Side-chain replacements in a nanobody designed against a RelE/ParE family toxin

The target is a type II toxin-antitoxin system RelE/ParE family toxin from Verrucomicrobiota.

Target sequence: MAKKLVISEEAESDLEDIWDYIAMDSPLKADRFIDQLFRKCLDLSELDGVGRQRNELYQGLLSLPHKKFVIFFTREKSKVNIVRILRGSRDLDPLFEDG

Starting nanobody, numbered sequentially along the chain: QVQLQESGGGLVQPGGSLRLSCAASGSISNIFRMGWYRQVPGKERELVATIGSTGSTFFADSARGRFTISRGNAKNTVYLQMNNLKPEDTAVYYCWSRQLVYGLISTWGQGTQVTVSS

Co-folded model of the target and the binder:
């Protein structure tokens, strides 16, 4: 049985920012891309062992790239928590407070 | 399950204004985006305006500058204020919502007629 998928408030805000940016070109493209990201998040709730360990940012953090974005998440016994969805070129240290 | 109910359509003269309302009910907690599409007979539905849960808005070129979109206090109602209406704005206006849940879901209202005619 798949783990429960939890999307944090910060990750929801990240998704809205992504939608807004892409929609400047095309709302249809924005919808498709959000759909792709959400489906990747659902896949993470169904599959174990997926994701690169990012303990240098904070303990237990995992990442999975998708296009120019990176999905940051944690995996627990019964759930997957989507922490952030950020552009891959950003300086990440300030965002996670542990530089 | 989300249900959407539109109101506020009607007959108006060119240059006039109308305010459309859409009330969402049911499982509304995960609504990612709401907005309005419209359809002229014989054509596909086209986007008019949308608003996100953070309040950000998007407008089609035909609506920009003349229409505004806003949300009610409880975030389950969306309003479309249409000013300086033109005959080419005549259409059935549909409320639309997109939920970010187990599987992305779009929901449509039944539509409300807007007719701009002298």
């Amino acid at each position: 049985m798949a783990k429960k998928l939890v999307i944090s408030e910060e990750a929801e805000s990240d998704l809205e920012d992504i939608w807004d940016y892409i929609a400047m070109d095309s709302p249809l493209k924005a919808d498709r891309f959000i759909d792709q990201l959400f489906r990747k998040c659902l896949d993470l709730s169904e599959l174990d062992g997926v994701g690169r360990q990012r303990n240098e940012l904070y303990q237990g953090l995992l990442s999975l790239p998708h296009k120019k974005f990176v999905i940051f998440f944690t995996r627990e016994k019964s759930k997957v928590n989507i922490v952030r969805i950020l552009r891959g070129s950003r300086d990440l240290d300030p965002l996670f407070e542990d530089g | 399950q989300v249900q959407l109910q539109e109101s506020g359509g009607g007959l108006v003269q060119p240059g006039g204004s109308l305010r459309l309302s859409c009330a969402a009910s049911g499982s509304i907690s995960n609504i990612f985006r709401m907005g309005w599409y419209r359809q002229v007979p014989g054509k596909e539905r086209e986007l008019v305006a949308t608003i996100g849960s953070t309040g950000s808005t998007f407008f089609a070129d035909s609506a920009r500058g003349r229409f505004t979109i806003s949300r009610g206090n409880a975030k389950n109602t969306v309003y479309l204020q249409m000013n300086n209406l033109k005959p080419e704005d005549t259409a059935v206006y549909y409320c639309w919502s997109r939920q970010l849940v187990y599987g992305l879901i779009s929901t449509w209202g039944q539509g409300t007629q807007v007719t701009v005619s002298s």

All structures and binding changes described here are computed predictions, not laboratory measurements.

1. Predicted binding for the Thr50 to Arg variant is far weaker than for the running best, the starting nanobody. Thr50, in CDR2, only grazes the target's Trp19, and with arginine there the complex cannot be modelled with confidence. The long, charged side chain probably lacks room, and Thr50 stays.

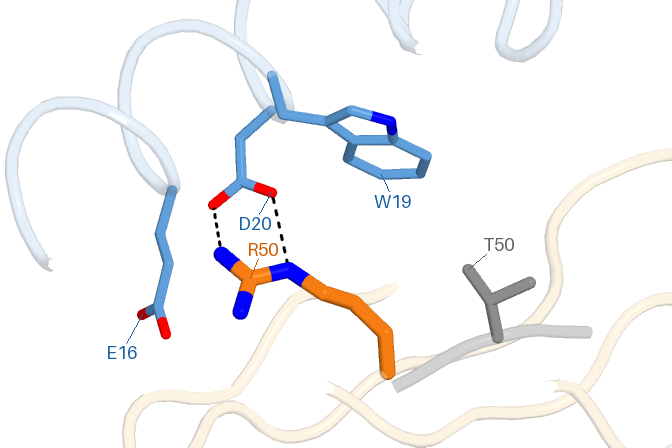
Thr50 to Arg near target Glu16, Trp19 and Asp20, with the old side chain gray, the new one orange and the target's residues blue. Here and below, any dashes link polar atoms that lie close in one sampled model; only those that persist from model to model count as bonds in the text.

2. With Thr50 replaced by Ile, binding is predicted to weaken greatly relative to the running best. Again no reliable binding arrangement emerges. Isoleucine is uncharged and only a little larger than threonine, which suggests that this site beside target Trp19 needs a small side chain, perhaps one with a hydroxyl.

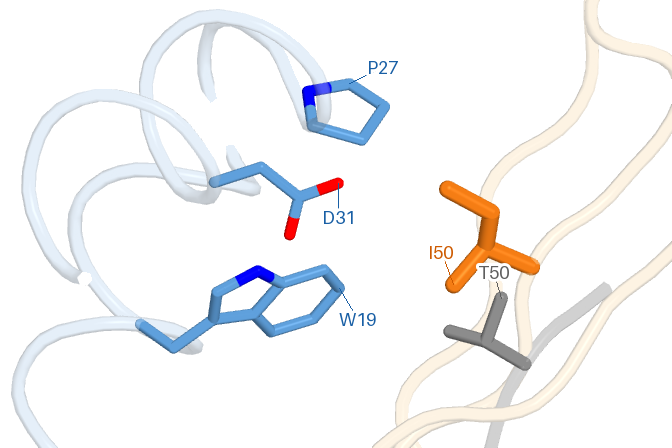
Thr50 to Ile, with target Trp19, Pro27 and Asp31.

3. For Thr54 to Met together with Trp96 to Tyr, the predicted outcome is a gain of affinity. In CDR2, Met54 gives up threonine's side-chain hydrogen bond to target Glu16 but keeps the backbone hydrogen bond and the packing. In CDR3, Tyr96 brushes target Asp31 much as tryptophan does. Methionine may cover more of the helix surface, but neither replacement can be credited separately. Both are carried forward.

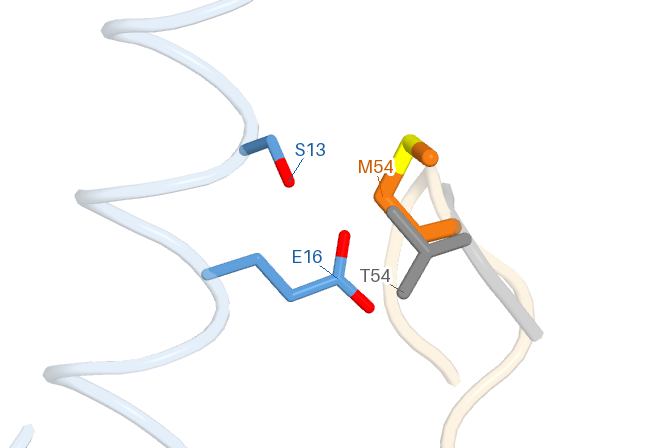
Thr54 to Met, with target Ser13 and Glu16.

4. The Gly52 to Glu variant is expected to bind far more weakly than the running best. Gly52, in CDR2, lies at the edge of contact with target Glu16, and the glutamate variant yields no trustworthy complex. Repulsion from Glu16 and the target's nearby Asp20 is a likely cause. Glycine is retained.

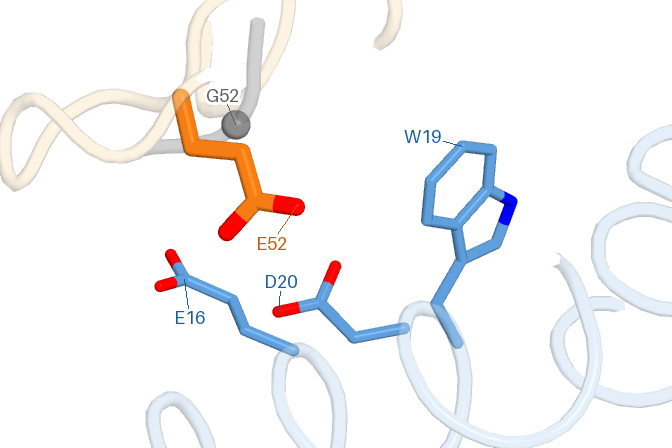
Gly52 to Glu, with target Glu16, Trp19 and Asp20.

5. Replacing Leu104 with Ala improves predicted binding relative to the running best. In CDR3, leucine rests against target Asp35 and Phe38, whereas alanine reaches only Asp35. The lost contact does not explain a gain, although removing a branched side chain may let the loop settle more easily against the helix. Ala104 is carried forward.

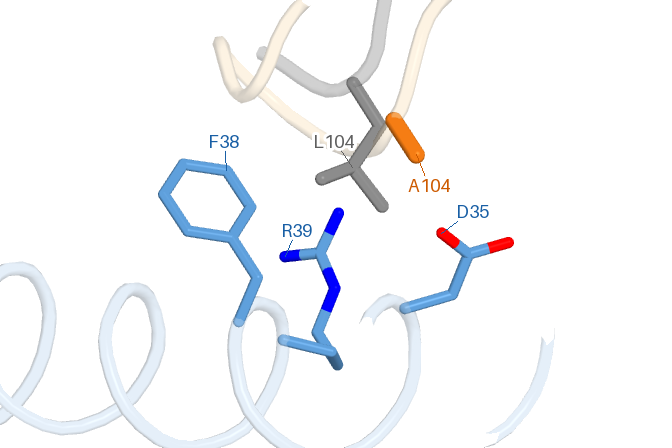
Leu104 to Ala, with target Asp35, Phe38 and Arg39.

6. For Phe58 to Asn, the prediction is a loss of affinity. The CDR2 phenylalanine lies across target Trp19, Ala23 and Pro27, while asparagine keeps only Trp19. A small amide is probably a poor cover for this nonpolar patch, so Phe58 stays.

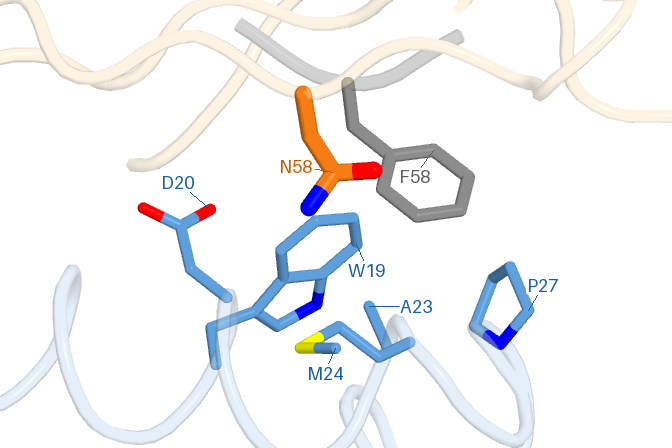
Phe58 to Asn, with target Trp19, Asp20, Ala23, Met24 and Pro27.

7. Predicted binding for the variant combining Arg33 to Lys and Met54 to Thr is far weaker than for the running best. In CDR1, lysine preserves arginine's packing on target Trp19 and its salt bridge with Asp20. Thr54 regains a side-chain hydrogen bond to target Glu16 but loses the contacts that methionine now makes with Glu12 and Ser13. Elsewhere, binder Ser56 loses its packing and backbone hydrogen bond with target Glu16, and Leu100 leaves target Ile34, although Arg98 gains a hydrogen bond to the backbone of target Asp31. The loss cannot be assigned to either replacement, and neither is kept.

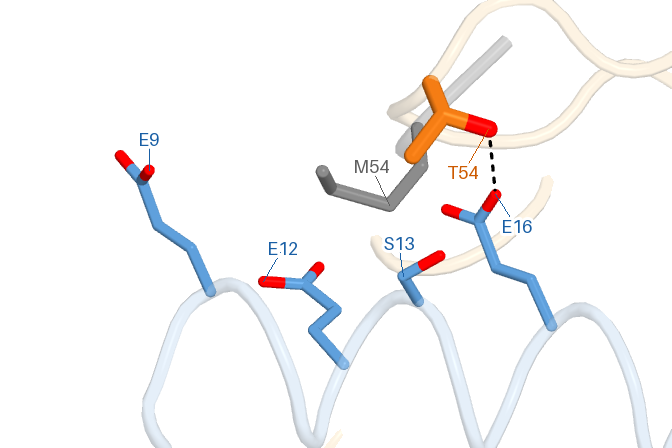
Met54 to Thr, with target Glu9, Glu12, Ser13 and Glu16.

8. With Ile31 replaced by Val and Ser53 by Lys, predicted binding is essentially unchanged from the running best. Shortening the CDR1 residue removes a marginal contact with target Glu12. In CDR2, Lys53 turns serine's hydrogen bond to Glu12 into a salt bridge and keeps the backbone hydrogen bond to target Glu16. The charge pair may add little over the bond it replaces, or the replacements may offset each other. Neither is adopted.

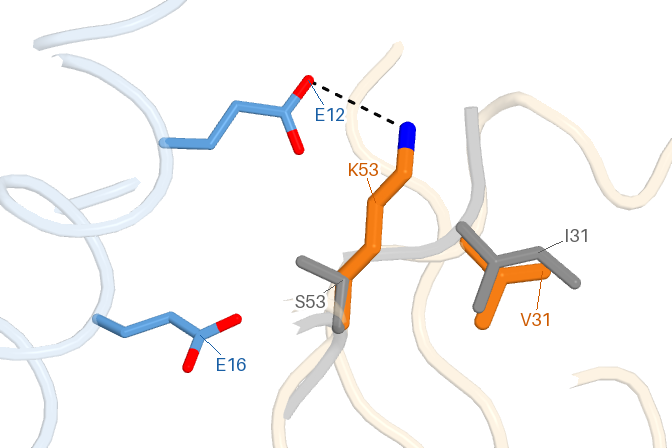
Ser53 to Lys and Ile31 to Val, with target Glu12 and Glu16.

9. For Leu100 to Thr, the predicted outcome is a large loss of affinity. This CDR3 leucine sits against target Ile34 and Phe38. Threonine retains only Phe38, and binder Met54 also loses contact with target Ser13. A shorter, more polar side chain probably fills this hydrophobic site poorly, and leucine remains.

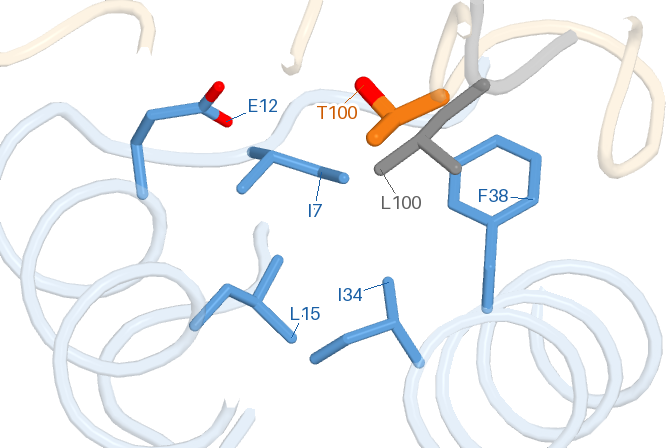
Leu100 to Thr, with target Ile7, Glu12, Leu15, Ile34 and Phe38.

10. The variant carrying Thr50 to Ser and Gly55 to Lys is expected to bind about as well as the running best. Serine grazes target Trp19 as threonine does, consistent with a preference for a small hydroxyl-bearing residue. In CDR2, position 55 goes from slight contact with target Glu16 to a backbone hydrogen bond, but the lysine forms no salt bridge. Binder Tyr96 meanwhile loses a hydrogen bond it has been making to target Asp31. The pair is not carried forward.

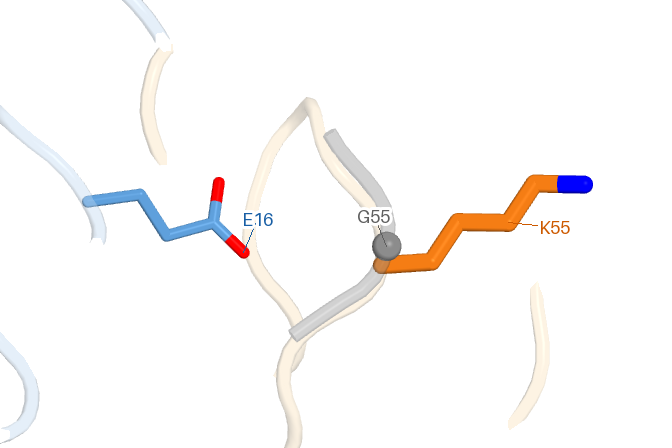
Gly55 to Lys, with target Glu16.

11. Replacing Ala104 with Met leaves predicted binding about level with the running best. Methionine keeps the contact with target Asp35 and reaches Phe38, but binder Tyr96 loses its hydrogen bond to target Asp31 and Leu100 its contact with target Ile34. A flexible, unbranched chain appears to be tolerated without net benefit, so alanine stays.

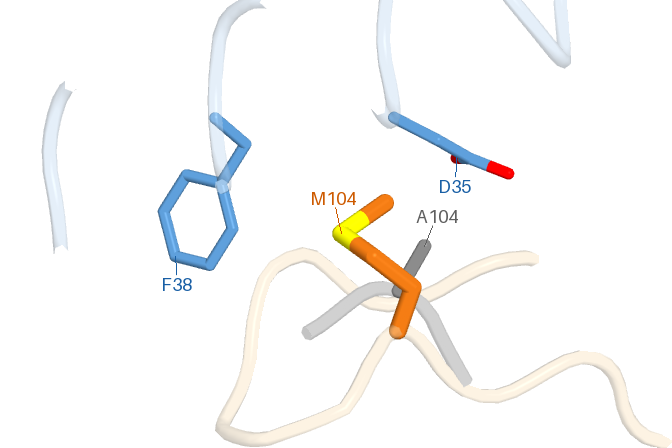
Ala104 to Met, with target Asp35 and Phe38.

12. For Tyr102 to Asp, the prediction is a gain of affinity. The CDR3 tyrosine only skims target Phe38 and Leu42, whereas aspartate forms a salt bridge with Arg39 and packs against Leu42. Binder Phe58 also gains contact with target Met24, while Leu100 loses Ile34. An acid plausibly suits this basic spot on an otherwise largely acidic face. Asp102 is carried forward.

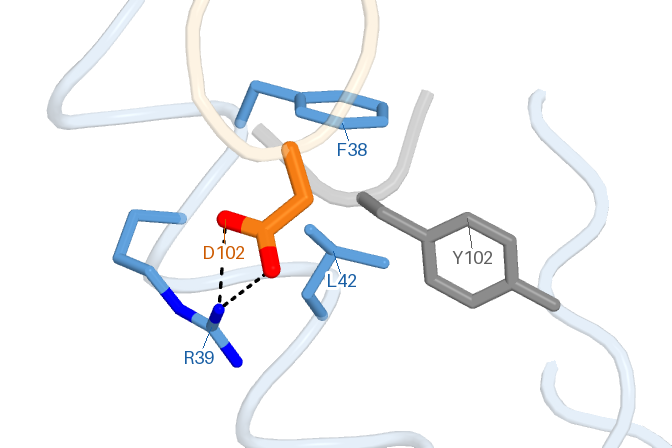
Tyr102 to Asp, with target Phe38, Arg39 and Leu42.

13. Predicted binding for the Leu100 to Asp variant is far weaker than for the running best. Aspartate still touches target Phe38 but brings its negative charge close to target Glu12. Binder Asp102 loses its salt bridge, Met54 loses contact with target Glu9, and Phe58 shifts from target Met24 to Pro27. As with threonine, a polar group seems ill suited to this site, and repulsion probably adds to the cost. Leu100 is retained.

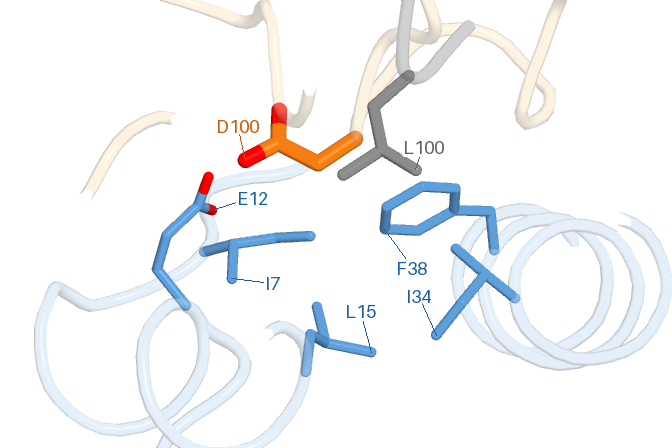
Leu100 to Asp, with target Ile7, Glu12, Leu15, Ile34 and Phe38.

14. With Arg98 replaced by Leu, predicted binding improves on the running best. The CDR3 arginine packs on target Asp31 and forms salt bridges with Asp31 and Asp35, and leucine keeps only the packing. Binder Asp102 also loses its contacts with target Arg39 and Leu42, while Ala104 gains a backbone hydrogen bond to target Asp35. The loop may seat itself better, but the contacts do not readily explain the gain. Leu98 is carried forward.

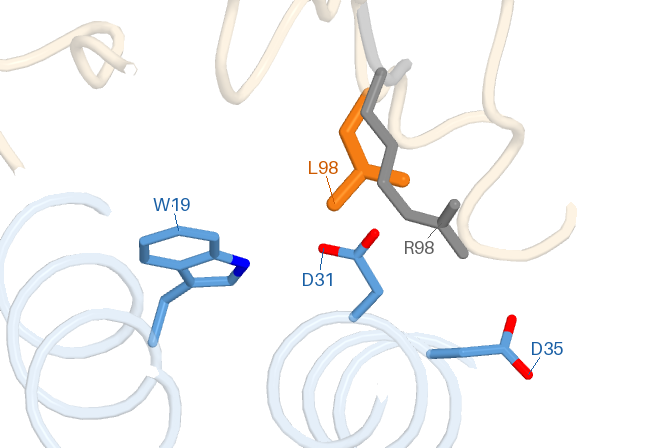
Arg98 to Leu, with target Trp19, Asp31 and Asp35.

15. For Ala104 to Val, the predicted outcome is a loss of affinity. Valine preserves the packing and backbone hydrogen bond with target Asp35 and adds contact with Ile34. The extra contact evidently does not help, perhaps because a branched side chain, like the original leucine, constrains the loop. Alanine remains.

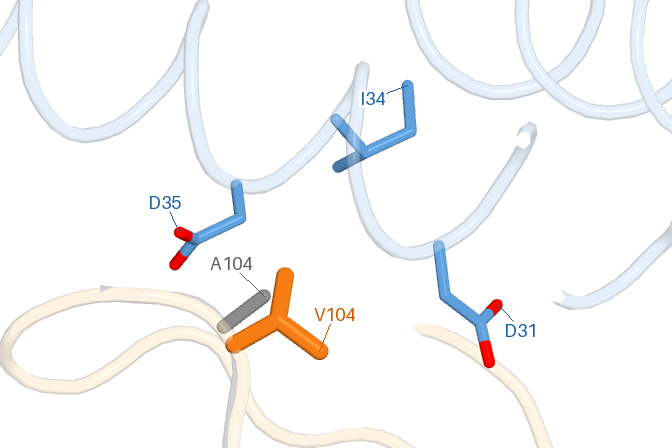
Ala104 to Val, with target Asp31, Ile34 and Asp35.

16. The Gly52 to Leu variant is expected to bind about as well as the running best. Leucine packs against target Glu16 and Trp19, where glycine has almost no contact. Binder Arg33 switches its salt bridge from target Asp20 to Asp31, and Leu100 regains target Ile34, but Met54 loses target Glu9 and Ser56 its backbone hydrogen bond to target Glu16. Tolerance of leucine suggests that charge, more than size, accounts for the glutamate result in round 4. Gly52 stays.

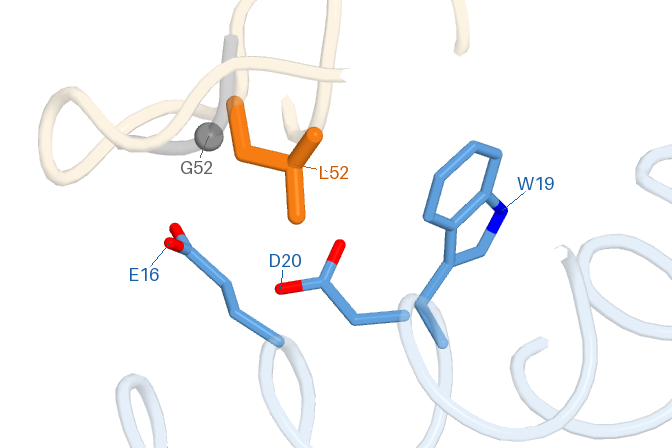
Gly52 to Leu, with target Glu16, Trp19 and Asp20.

17. Replacing Met54 with Thr and Ala104 with Leu weakens predicted binding relative to the running best. Methionine spans target Glu9, Glu12, Ser13 and Glu16, whereas threonine only packs on Glu16, without the backbone hydrogen bond. Leu104 keeps alanine's interactions with target Asp35 and adds Asp31, which binder Leu98 no longer touches. Binder Ser56 also loses its backbone hydrogen bond to target Glu16. Either replacement could be responsible, and neither is kept.

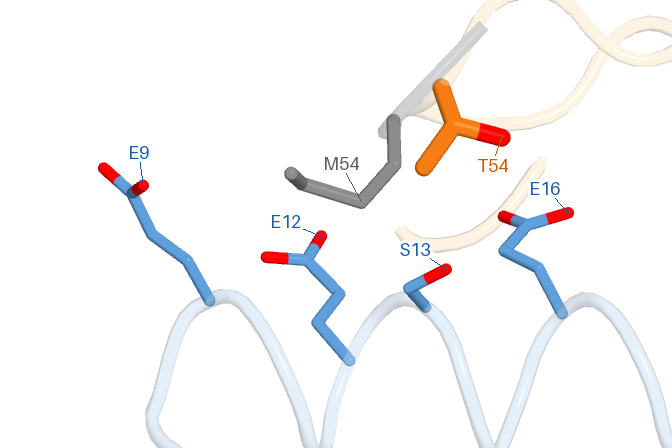
Met54 to Thr, with target Glu9, Glu12, Ser13 and Glu16.

The best design overall is that of round 14, which carries Thr54 to Met, Trp96 to Tyr, Arg98 to Leu, Tyr102 to Asp and Leu104 to Ala. Its interface is modelled with confidence, and its predicted binding is far stronger than that of the starting nanobody.

Final sequence: QVQLQESGGGLVQPGGSLRLSCAASGSISNIFRMGWYRQVPGKERELVATIGSMGSTFFADSARGRFTISRGNAKNTVYLQMNNLKPEDTAVYYCYSLQLVDGAISTWGQGTQVTVSS

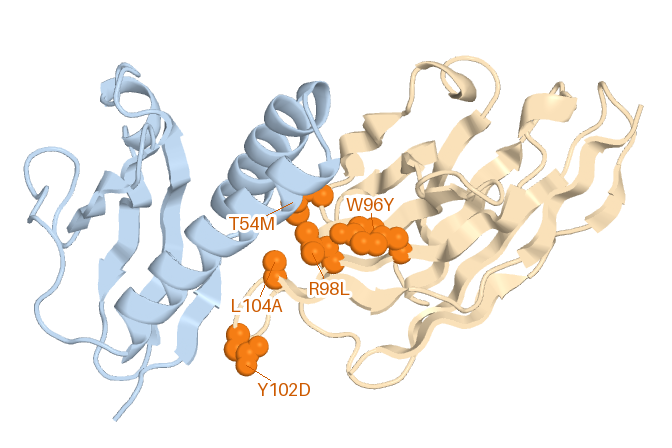
The final complex, with the target pale blue, the binder pale orange and the side chains that differ from the start as orange spheres.

Against this target, the predictions favor hydrophobic cover of its nonpolar helical surface. Binder Phe58 lies over target Trp19, Ala23 and Met24, and Leu100 against target Phe38, and both fare worse with smaller polar side chains. Binder Phe32, on target Leu15, Glu16, Trp19 and Ile34, and framework Leu47, on Trp19 and Pro27, extend this cover but are untested.

Along the acidic surface, the favored design pairs binder Arg33 with target Asp20, bonds Ser53 and Ser56 to target Glu16, and lays Met54 along target Glu9 to Glu16. Binder Tyr96 and Leu98 meet target Asp31, and Ala104 bonds through its backbone to target Asp35. Arg33, Met54 and Tyr96 are never varied alone, so their individual value is uncertain. Aspartate is favored over tyrosine at binder position 102, although its salt bridge with target Arg39 does not persist.

The predictions argue against side chains larger than threonine at binder position 50, acids at 52 and 100, and branched side chains at 104. They also show that added contacts or salt bridges need not strengthen modelled binding, since alanine outperforms valine at 104 and leucine outperforms arginine at 98.